The binder, a nanobody (VHH), covers a mostly helical surface of the regulator of nucleoside diphosphate kinase from Hyphomicrobium. Acidic and basic side chains crowd together there, with small hydrophobic patches between them, so a binder has charges to pair as well as greasy surface to cover. The structures are models, and each verdict on binding is likewise computed from the modelled interface; nothing here is measured.

Target sequence: MLFHPVSEALPQIFVSENEERSLFTLATAADLTQRSRDAAQSLLRELERAHVVSEEKVPRNVVRMNSRVEFVLDDTNRRRVEIVYPRDADIDAGKISILTPVGAALFGLSAGQMMMLQGNDGRPHKLRVISVVQRSTSS

Starting nanobody: QVQLVESGGGLVQPGRSLRLSCAASGYDISRVLAAWYRQAPGKQRELVASIVRYVPIKYADSVKGRFTISRDNGKNTVYLQMNSLKPEDTAVYYCNVGWGRYWGQGTQVTVSS

The predicted pose of the binder on its target:
């Protein structure tokens, strides 16, 4: 479950039209086959409330698929990851699946925003996005 | 307040048809998964049908060809058309929207001669 620790309002998130469609399809299939169900449901609920925009109008500081994200976990644990589709996950290369608690929590956030999530261990964790670097889509 | 109101259940003879409706208020169902589940006495609740954009409609094998899920976004309502009803379709039918988030109270369908 995703929430904001100091207010009941969730942070505003953005998603491109293409990514909304692909992630919605992916997460729905995961939910129906009961694979990564909690992360899939969290992502679907975020997509439900997201501002859907054209590709070129997604702000550049927003976490997208294949973004390289630097964030702080629980105020102390600085991490760097790339958000990927499940088939491209590679923990040793720092590539985490969108269908993980961290991946779903980070997606759509802007640099500077924070989110609370419940991890696989059943305990709450705080994520704060420090920076977002977008992957080039050309050449 | 989110409310799901199921209707259209009842007692019918085998071979007949029923149409279940689930009208939602306080929650827009146009962009979320909507599903019908059923639970017969002494059995676990099972998925009957689900509908969501982008993804093919899913049916339980036992109802394929006989049941049709649909929705009317203008009325914020999801339907289950149940044709060629059999005694084994007897159950309480539940509407579910939002990937498990909201559930109706259920409507009884009884198919007996």
């Amino acid at each position: 479950m995703l929430f904001h620790p100091v207010s009941e309002a969730l942070p505003q998130i953005f998603v491109s039209e293409n990514e909304e469609r692909s992630l919605f399809t992916l997460a729905t299939a995961a939910d129906l086959t009961q694979r990564s169900r909690d992360a899939a449901q969290s992502l679907l609920r975020e997509l439900e409330r997201a501002h859907v925009v054209s590709e070129e109008k997604v702000p550049r500081n927003v976490v997208r698929m294949n973004s390289r994200v630097e964030f702080v976990l629980d105020d102390t644990n600085r991490r760097r990851v790339e958000i990927v589709y499940p088939r491209d996950a590679d923990i040793d290369a720092g590539k985490i699946s969108i269908l993980t608690p961290v991946g779903a929590a980070l997606f759509g956030l802007s640099a500077g925003q924070m989110m609370m999530l419940q991890g696989n261990d059943g305990r709450p964790h705080k994520l704060r996005v420090i920076s977002v670097v977008q992957r080039s889509t050309s050449s | 307040q989110v409310q799901l109101v199921e209707s259209g259940g009842g007692l019918v003879q085998p071979g007949r048809s029923l149409r279940l409706s689930c009208a939602a208020s306080g929650y827009d169902i146009s962009r979320v998964l909507a599903a019908w589940y059923r639970q017969a006495p002494g059995k676990q609740r099972e998925l009957v049908a689900s509908i969501v954009r982008y993804v093919p409609i899913k049916y339980a094998d036992s109802v394929k060809g006989r049941f049709t899920i649909s929705r009317d976004n203008g009325k914020n309502t999801v339907y289950l058309q149940m044709n060629s009803l059999k005694p084994e379709d007897t159950a309480v039918y539940y509407c579910n929207v939002g990937w498990g988030r909201y559930w109706g109270q259920g409507t009884q369908v009884t198919v007996s001669s």

Numbering runs sequentially along each chain, not by an antibody scheme. In the starting model, Arg31 in CDR1 and Arg53 in CDR2 both form salt bridges with the target's Glu20. Tyr54 hydrogen-bonds to Glu20 and lies against Glu20, Arg21 and Phe24, while Val52 also covers Phe24. Tyr27 and Val32 meet the target's Glu48, and Leu33 meets its Leu32. In CDR3, Trp99 sits on Phe24 and Leu44, and Arg101 lies near the target's Arg45, a like charge. Each variant below is compared with the parent sequence, meaning the best design so far.

## Val32 to Leu with Tyr54 to Trp

Against the target, Val32 to Leu with Tyr54 to Trp makes for a worse binder, by prediction. In the parent sequence, Val32 rests on the target's Glu48, and Tyr54 combines a hydrogen bond to Glu20 with contact to Arg21 and Phe24. The variant's model does not settle on a reliable pose, so the new contacts cannot be read, nor can the two edits be told apart. The parent sequence stays.

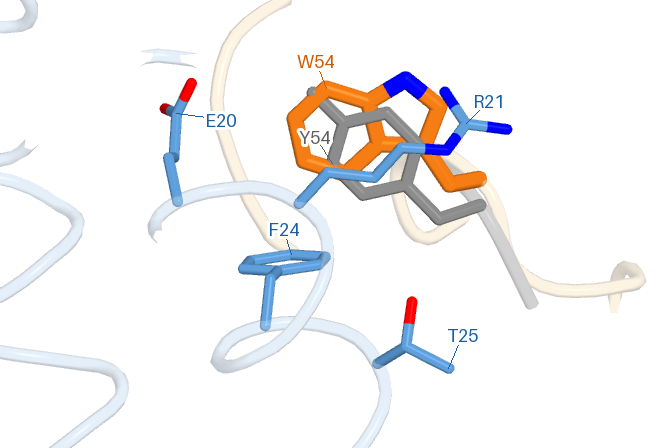
Tyr54 to Trp beside the target's Glu20, Arg21, Phe24 and Thr25, with the old side chain in gray, the new one in orange and the target's residues in blue. Here and below, any dashes link polar atoms that lie close in one sampled model; the discussion ignores those that don't recur across predictions.

## Val52 to Asn

Val52 to Asn is predicted to weaken binding severely. Val52, in CDR2, lies against the target's Phe24. Asparagine is similar in size but polar, and probably a poor partner for an aromatic ring. No dependable placement emerges for the variant, and the parent sequence is kept.

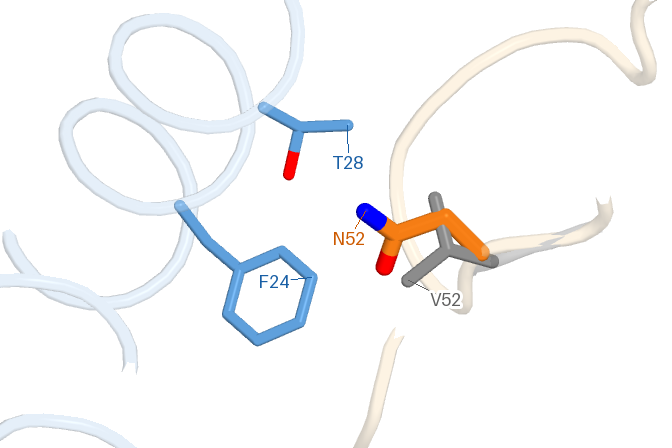
Val52 to Asn, laid onto the earlier design's pose, near the target's Phe24 and Thr28.

## Gly98 to Phe

Once Gly98 becomes Phe, the binder is expected to grip the target far more loosely than the parent sequence does. Gly98, in CDR3, has only marginal contact with the target's Arg45. Phenylalanine puts a large ring where there was no side chain, and the likely problem is its bulk. The model gives no trustworthy pose to confirm this. The edit is dropped.

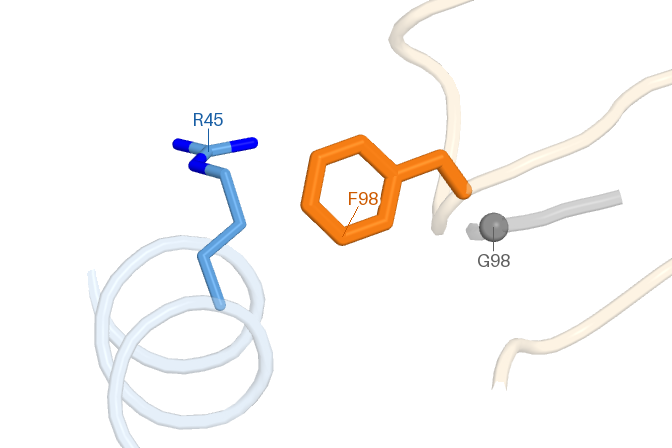
Gly98 to Phe beside the target's Arg45.

## Arg53 to Tyr

The binder with Arg53 to Tyr is a much weaker predicted hit than the parent sequence. Arg53, in CDR2, forms a salt bridge with the target's Glu20 and also covers Phe24. Tyrosine could still offer a ring to Phe24, but it has no positive charge for Glu20, which may be what costs the variant its pose. The parent sequence is unchanged.

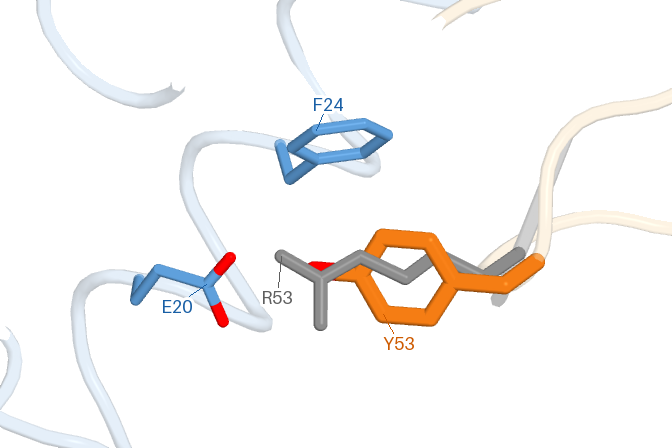
Arg53 to Tyr, laid onto the earlier design's pose, near the target's Glu20 and Phe24.

## Leu33 to Arg with Tyr54 to Trp

In silico, Leu33 to Arg with Tyr54 to Trp should raise affinity for the target. Trp54 gives up tyrosine's hydrogen bond to Glu20 but still covers Glu20, Arg21 and Phe24. Position 33 trades its contact with the target's Leu32 for a hydrogen bond to Glu48, made by the binder's backbone and not by the new arginine side chain.

The neighbouring Arg31 gains side-chain hydrogen bonds to the target's backbone at Leu47, Glu48 and Ala50. Against that, Tyr27 loses its hydrogen bond to Glu48, Val55 its contact with Thr25, and Trp99 its contact with Phe24. The fuller role of Arg31 may outweigh these losses, though the pair cannot be credited edit by edit. Both edits are carried forward in a new parent sequence.

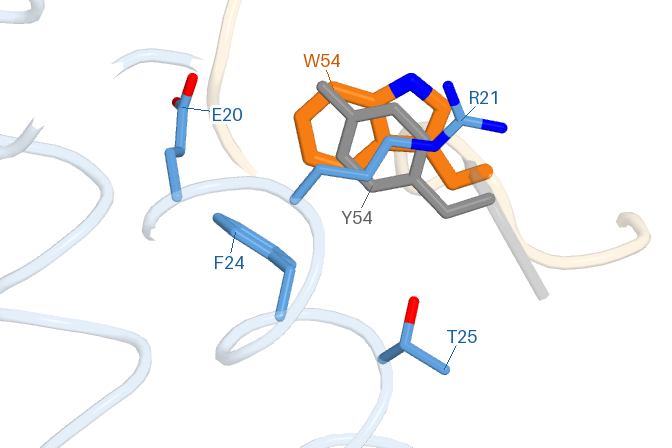
Tyr54 to Trp near the target's Glu20, Arg21, Phe24 and Thr25.

## Trp99 to Leu with Arg101 to Asn

Against the target, Trp99 to Leu with Arg101 to Asn makes for a far worse binder, according to the model. In the new parent sequence, Trp99 covers the target's Thr28 and Leu44, hydrogen-bonds to Glu48, and makes a backbone hydrogen bond to Arg45. Arg101 forms a salt bridge with Glu46, despite the like charges of Arg45 and Arg49 nearby. Leucine is smaller and cannot hydrogen-bond through its side chain; asparagine is uncharged. Either loss could matter, and the variant finds no firm pose. Neither edit is kept.

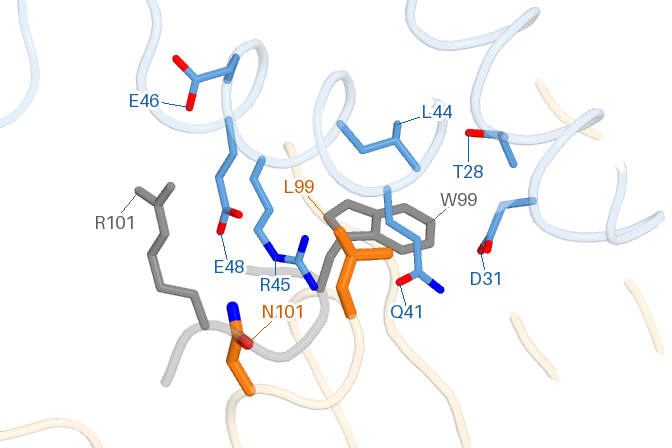
Trp99 to Leu and Arg101 to Asn near target residues including Leu44, Arg45, Glu46 and Glu48.

## Arg53 to Leu with Val55 to Thr

Arg53 to Leu with Val55 to Thr is predicted to weaken binding greatly. Arg53 holds the salt bridge with the target's Glu20, and Val55 rests on Thr28. Leucine carries no charge for Glu20, the same shortcoming as tyrosine earlier. What threonine contributes is hidden, because the edits come together and the binding pose is lost. The parent sequence stands.

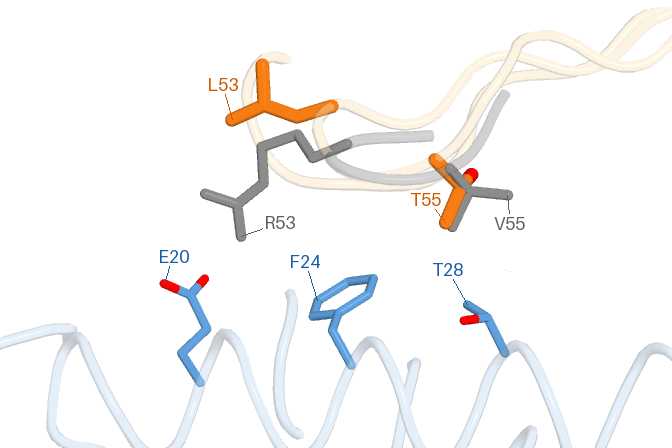
Arg53 to Leu and Val55 to Thr, laid onto the earlier design's pose, near the target's Glu20, Phe24 and Thr28.

## Arg53 to Phe

Once Arg53 becomes Phe, the binder is expected to hold the target far more loosely than the parent sequence does. This edit stands alone, and it again removes the positive charge that meets the target's Glu20. An aromatic ring does not appear to make up for it, although without a credible pose that remains an inference. The parent sequence keeps Arg53.

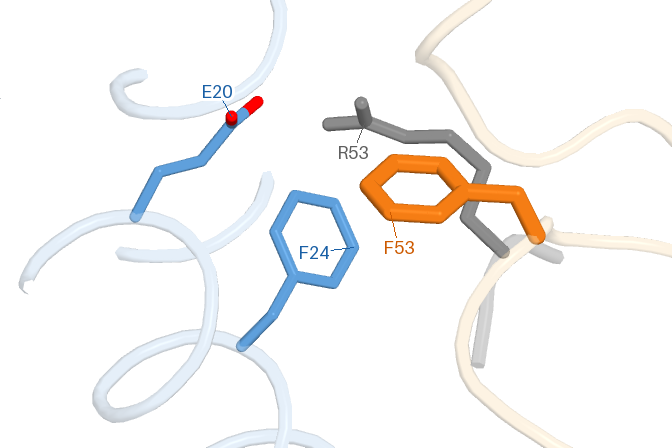
Arg53 to Phe, laid onto the earlier design's pose, near the target's Glu20 and Phe24.

## Arg31 to Ile

The binder with Arg31 to Ile is a far weaker predicted hit than the parent sequence. Arg31, in CDR1, forms a salt bridge with the target's Glu20, and its side chain hydrogen-bonds to the backbone of Leu47, Glu48 and Ala50. Isoleucine is hydrophobic and can do neither, which plausibly explains the lost pose. The edit is not carried forward.

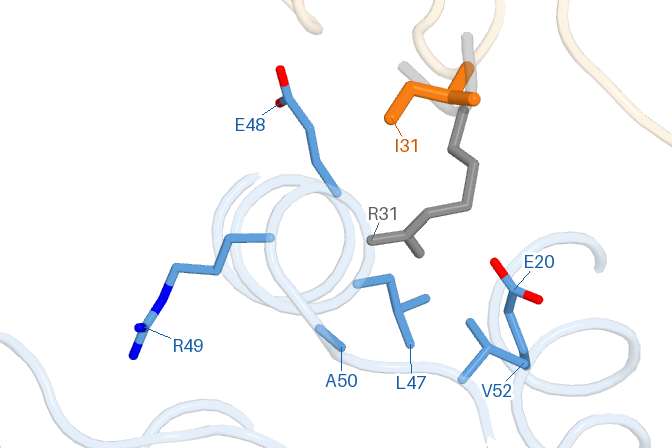
Arg31 to Ile near target residues including Glu20, Leu47, Glu48 and Ala50.

## Arg31 to Glu

In silico, Arg31 to Glu should lower affinity for the target sharply. The edit reverses the charge at the same position, so a negative side chain now faces the target's Glu20, with Glu48 also close by. Repulsion is the likely difficulty, and the model again fails to place the binder with confidence. Arg31 remains in the parent sequence.

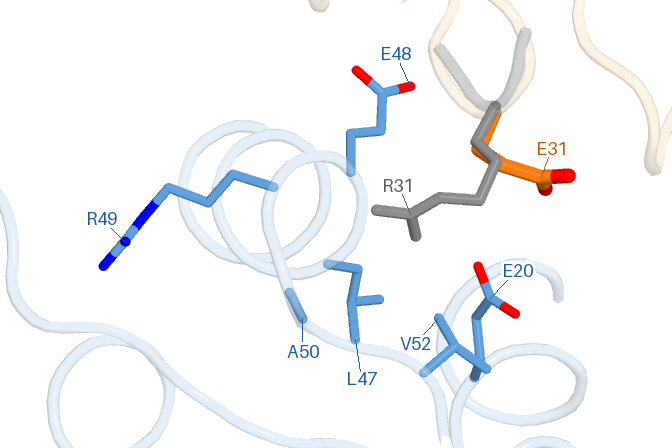
Arg31 to Glu, laid onto the earlier design's pose, near target residues including Glu20, Leu47, Glu48 and Ala50.

## Arg101 to Lys

Against the target, Arg101 to Lys makes for a far worse binder, as modelled. Arg101, in CDR3, pairs with the target's Glu46 while Arg45 and Arg49 sit close. Lysine keeps the positive charge, so charge alone does not seem to be enough here. With no reliable pose, the contacts cannot show what arginine supplies beyond it. The parent sequence is retained.

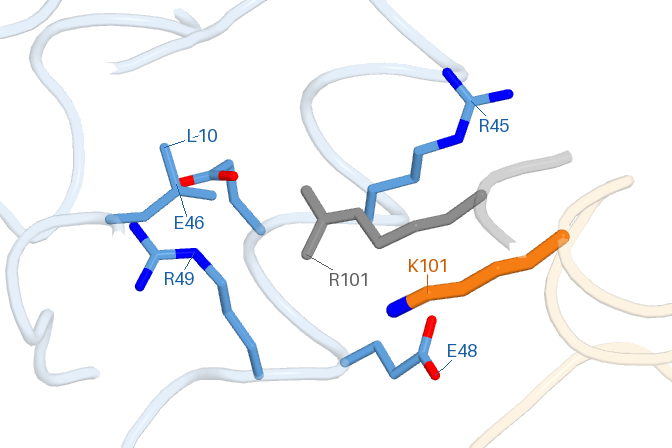
Arg101 to Lys near target residues including Arg45, Glu46 and Arg49.

## Arg31 to Ala with Trp54 to Ser

Arg31 to Ala with Trp54 to Ser is predicted to weaken binding drastically. Alanine cannot replace the salt bridge to the target's Glu20 or the hydrogen bonds to its backbone. Serine is too small to cover Glu20, Arg21 and Phe24 as Trp54 does. Losing Arg31 has already proved costly in the predictions, but the share due to Trp54 cannot be separated. Both edits are discarded.

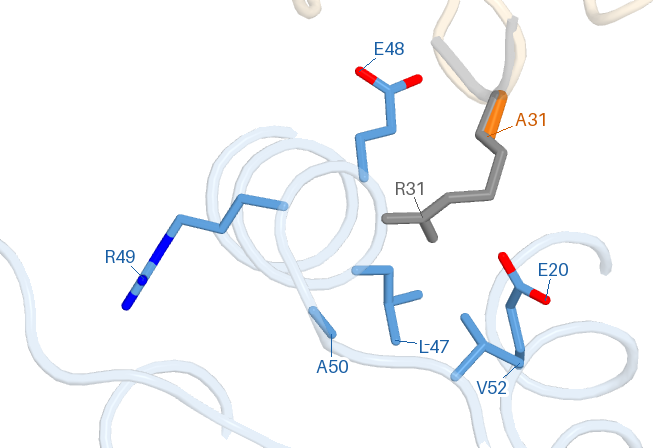
Arg31 to Ala, laid onto the earlier design's pose, near target residues including Glu20, Leu47, Glu48 and Ala50.

## Gly98 to Ser

Once Gly98 becomes Ser, the binder is expected to grip the target more tightly than the parent sequence does. Gly98 has only glancing contact with the target's Arg45 and Glu48, whereas Ser98 hydrogen-bonds to Glu48. A small polar residue seems to suit this tight, charged spot, where phenylalanine did not. Ser98 joins the parent sequence.

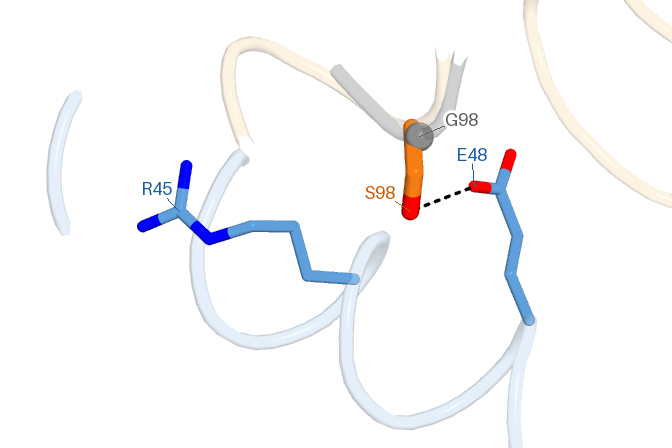
Gly98 to Ser beside the target's Arg45 and Glu48.

## Lys58 to Tyr

The binder with Lys58 to Tyr is a predicted hit comparable to the parent sequence. Position 58, at the edge of CDR2, has no lasting contact with the target before or after the edit, which fits the flat result. The parent sequence keeps its lysine.

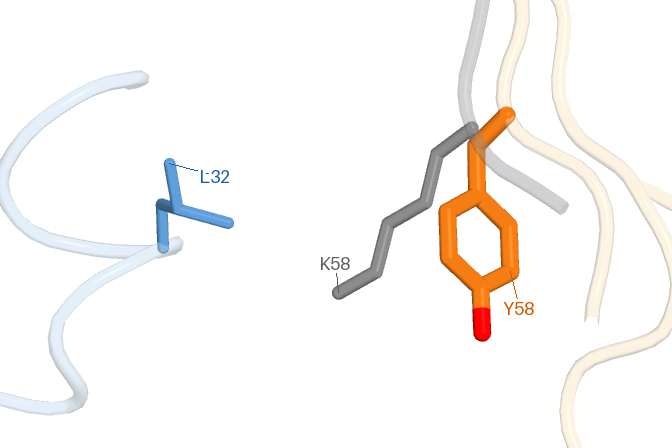
Lys58 to Tyr, with the target's Leu32 drawn.

## Arg31 to Gly with Arg53 to Trp

In silico, Arg31 to Gly with Arg53 to Trp should lower affinity for the target by a wide margin. Both arginines form salt bridges with the target's Glu20, and the edits remove both positive charges at once. That probably leaves Glu20 unpaired, though the variant's pose is too uncertain to check. The parent sequence stays as it is.

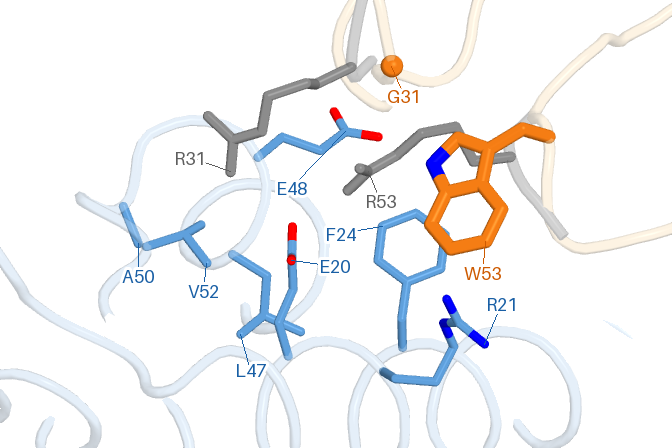
Arg31 to Gly and Arg53 to Trp, laid onto the earlier design's pose, near target residues including Glu20, Phe24, Glu48 and Ala50.

## Ser98 to Arg

Against the target, Ser98 to Arg makes for a far worse binder, by prediction. Ser98 hydrogen-bonds to the target's Glu48. Arginine could in principle pair with that acid, but it is much larger, and it brings positive charge close to the target's Arg45 and Arg49. Either feature may explain the failure to find a sound pose. Ser98 is kept.

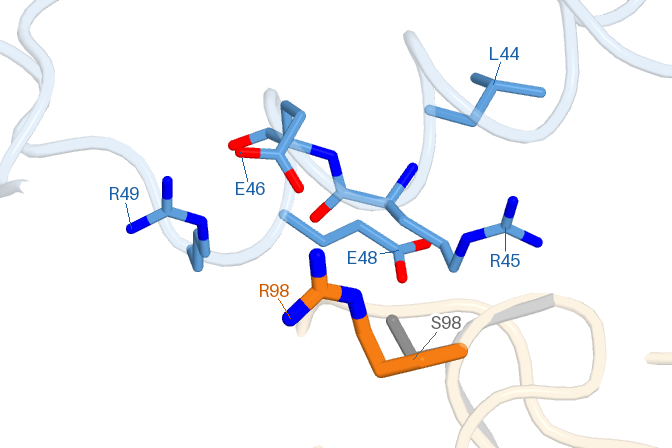
Ser98 to Arg, laid onto the earlier design's pose, near target residues including Arg45, Glu46, Glu48 and Arg49.

## Tyr27 to Arg with Val32 to Ser

Tyr27 to Arg with Val32 to Ser is predicted to improve binding. The contacts do not explain why. Tyr27 has no stable contact with the target in the parent sequence, and Arg27 only grazes Arg49, a like charge. Val32 lies against Glu48, while Ser32 merely brushes it. The gain belongs to the pair, and both edits enter the parent sequence.

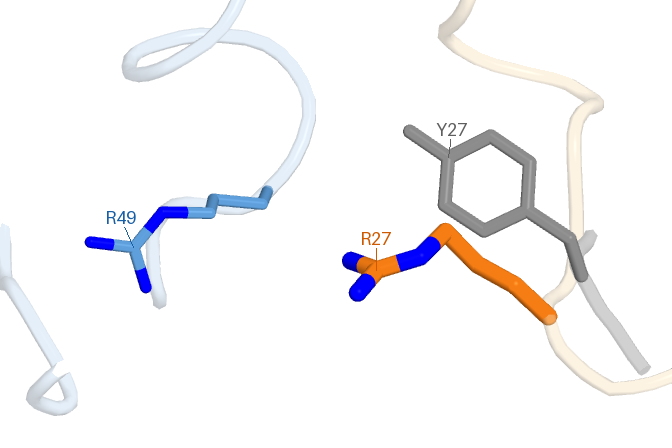
Tyr27 to Arg beside the target's Arg49.

## Ser98 to Tyr with Arg101 to Gln

Once Ser98 becomes Tyr and Arg101 becomes Gln, the binder is expected to grip the target far more loosely than the parent sequence does. Tyr98 gains contacts, covering the target's Arg45 and Glu48 and hydrogen-bonding to the backbone of Arg45. Trp54 also touches Glu20, and Lys58 touches Leu32.

The losses are the hydrogen bond from Ser98 to Glu48, the contact of Trp99 with Thr28, and the salt bridge of Arg101 with Glu46. Uncharged glutamine cannot restore that last one, a plausible cause, but the edits are not separated. Neither is carried forward.

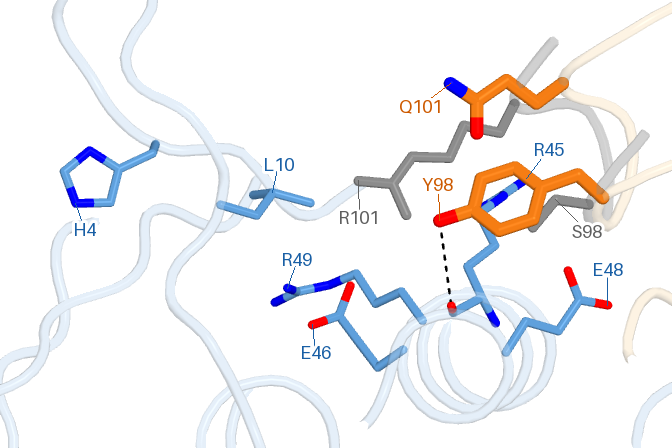
Ser98 to Tyr and Arg101 to Gln near target residues including Arg45, Glu46, Glu48 and Arg49.

## The best design and what the target wants

The best design is therefore the variant that added Arg27 and Ser32. It differs from the starting nanobody by five edits: Tyr27 to Arg, Val32 to Ser, Leu33 to Arg, Tyr54 to Trp and Gly98 to Ser. It is predicted to bind far better than the start, with a confidently modelled interface.

Final sequence: QVQLVESGGGLVQPGRSLRLSCAASGRDISRSRAAWYRQAPGKQRELVASIVRWVPIKYADSVKGRFTISRDNGKNTVYLQMNSLKPEDTAVYYCNVSWGRYWGQGTQVTVSS

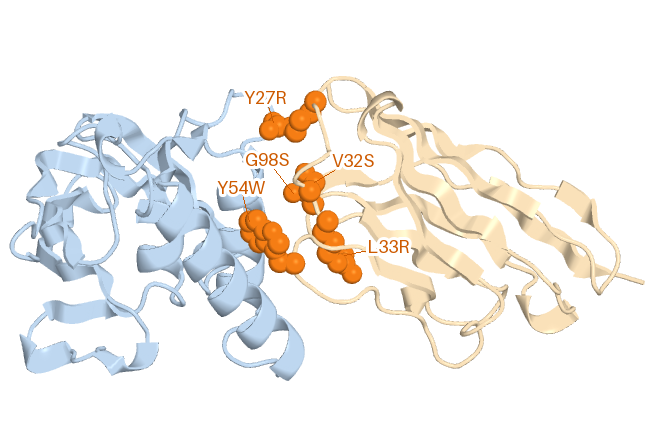
The whole complex, with the target in pale blue, the binder in pale orange and the side chains that differ from the start as orange spheres.

The predictions favor a binder that answers this surface's acids with well-placed arginines. Arg31 and Arg53 both meet the target's Glu20, and every replacement tried at either position, whether hydrophobic, aromatic, small or acidic, goes with a large predicted loss. Arg101 pairs with Glu46, and even lysine fails there in the model, so arginine itself looks preferred.

Between the charges, the target's Phe24 favors hydrophobic cover. Val52 should stay nonpolar, judging by the one edit tried. A broad aromatic at position 54 fits the best design, though tryptophan was never tested there alone. Trp99 spans Thr28, Asp31, Gln41, Leu44 and Arg45 and also hydrogen-bonds to Glu48; keeping it is prudent, although its only replacement came alongside a change at Arg101.

Position 98 favors a small polar side chain. Serine reaches Glu48, while phenylalanine and arginine, each tried alone, are predicted to do much worse. Position 58 appears tolerant. The edits at 27, 32 and 33 belong to improved designs, but their separate contributions remain unknown. Above all, the predictions advise against removing the arginines that face Glu20 and Glu46, or crowding position 98.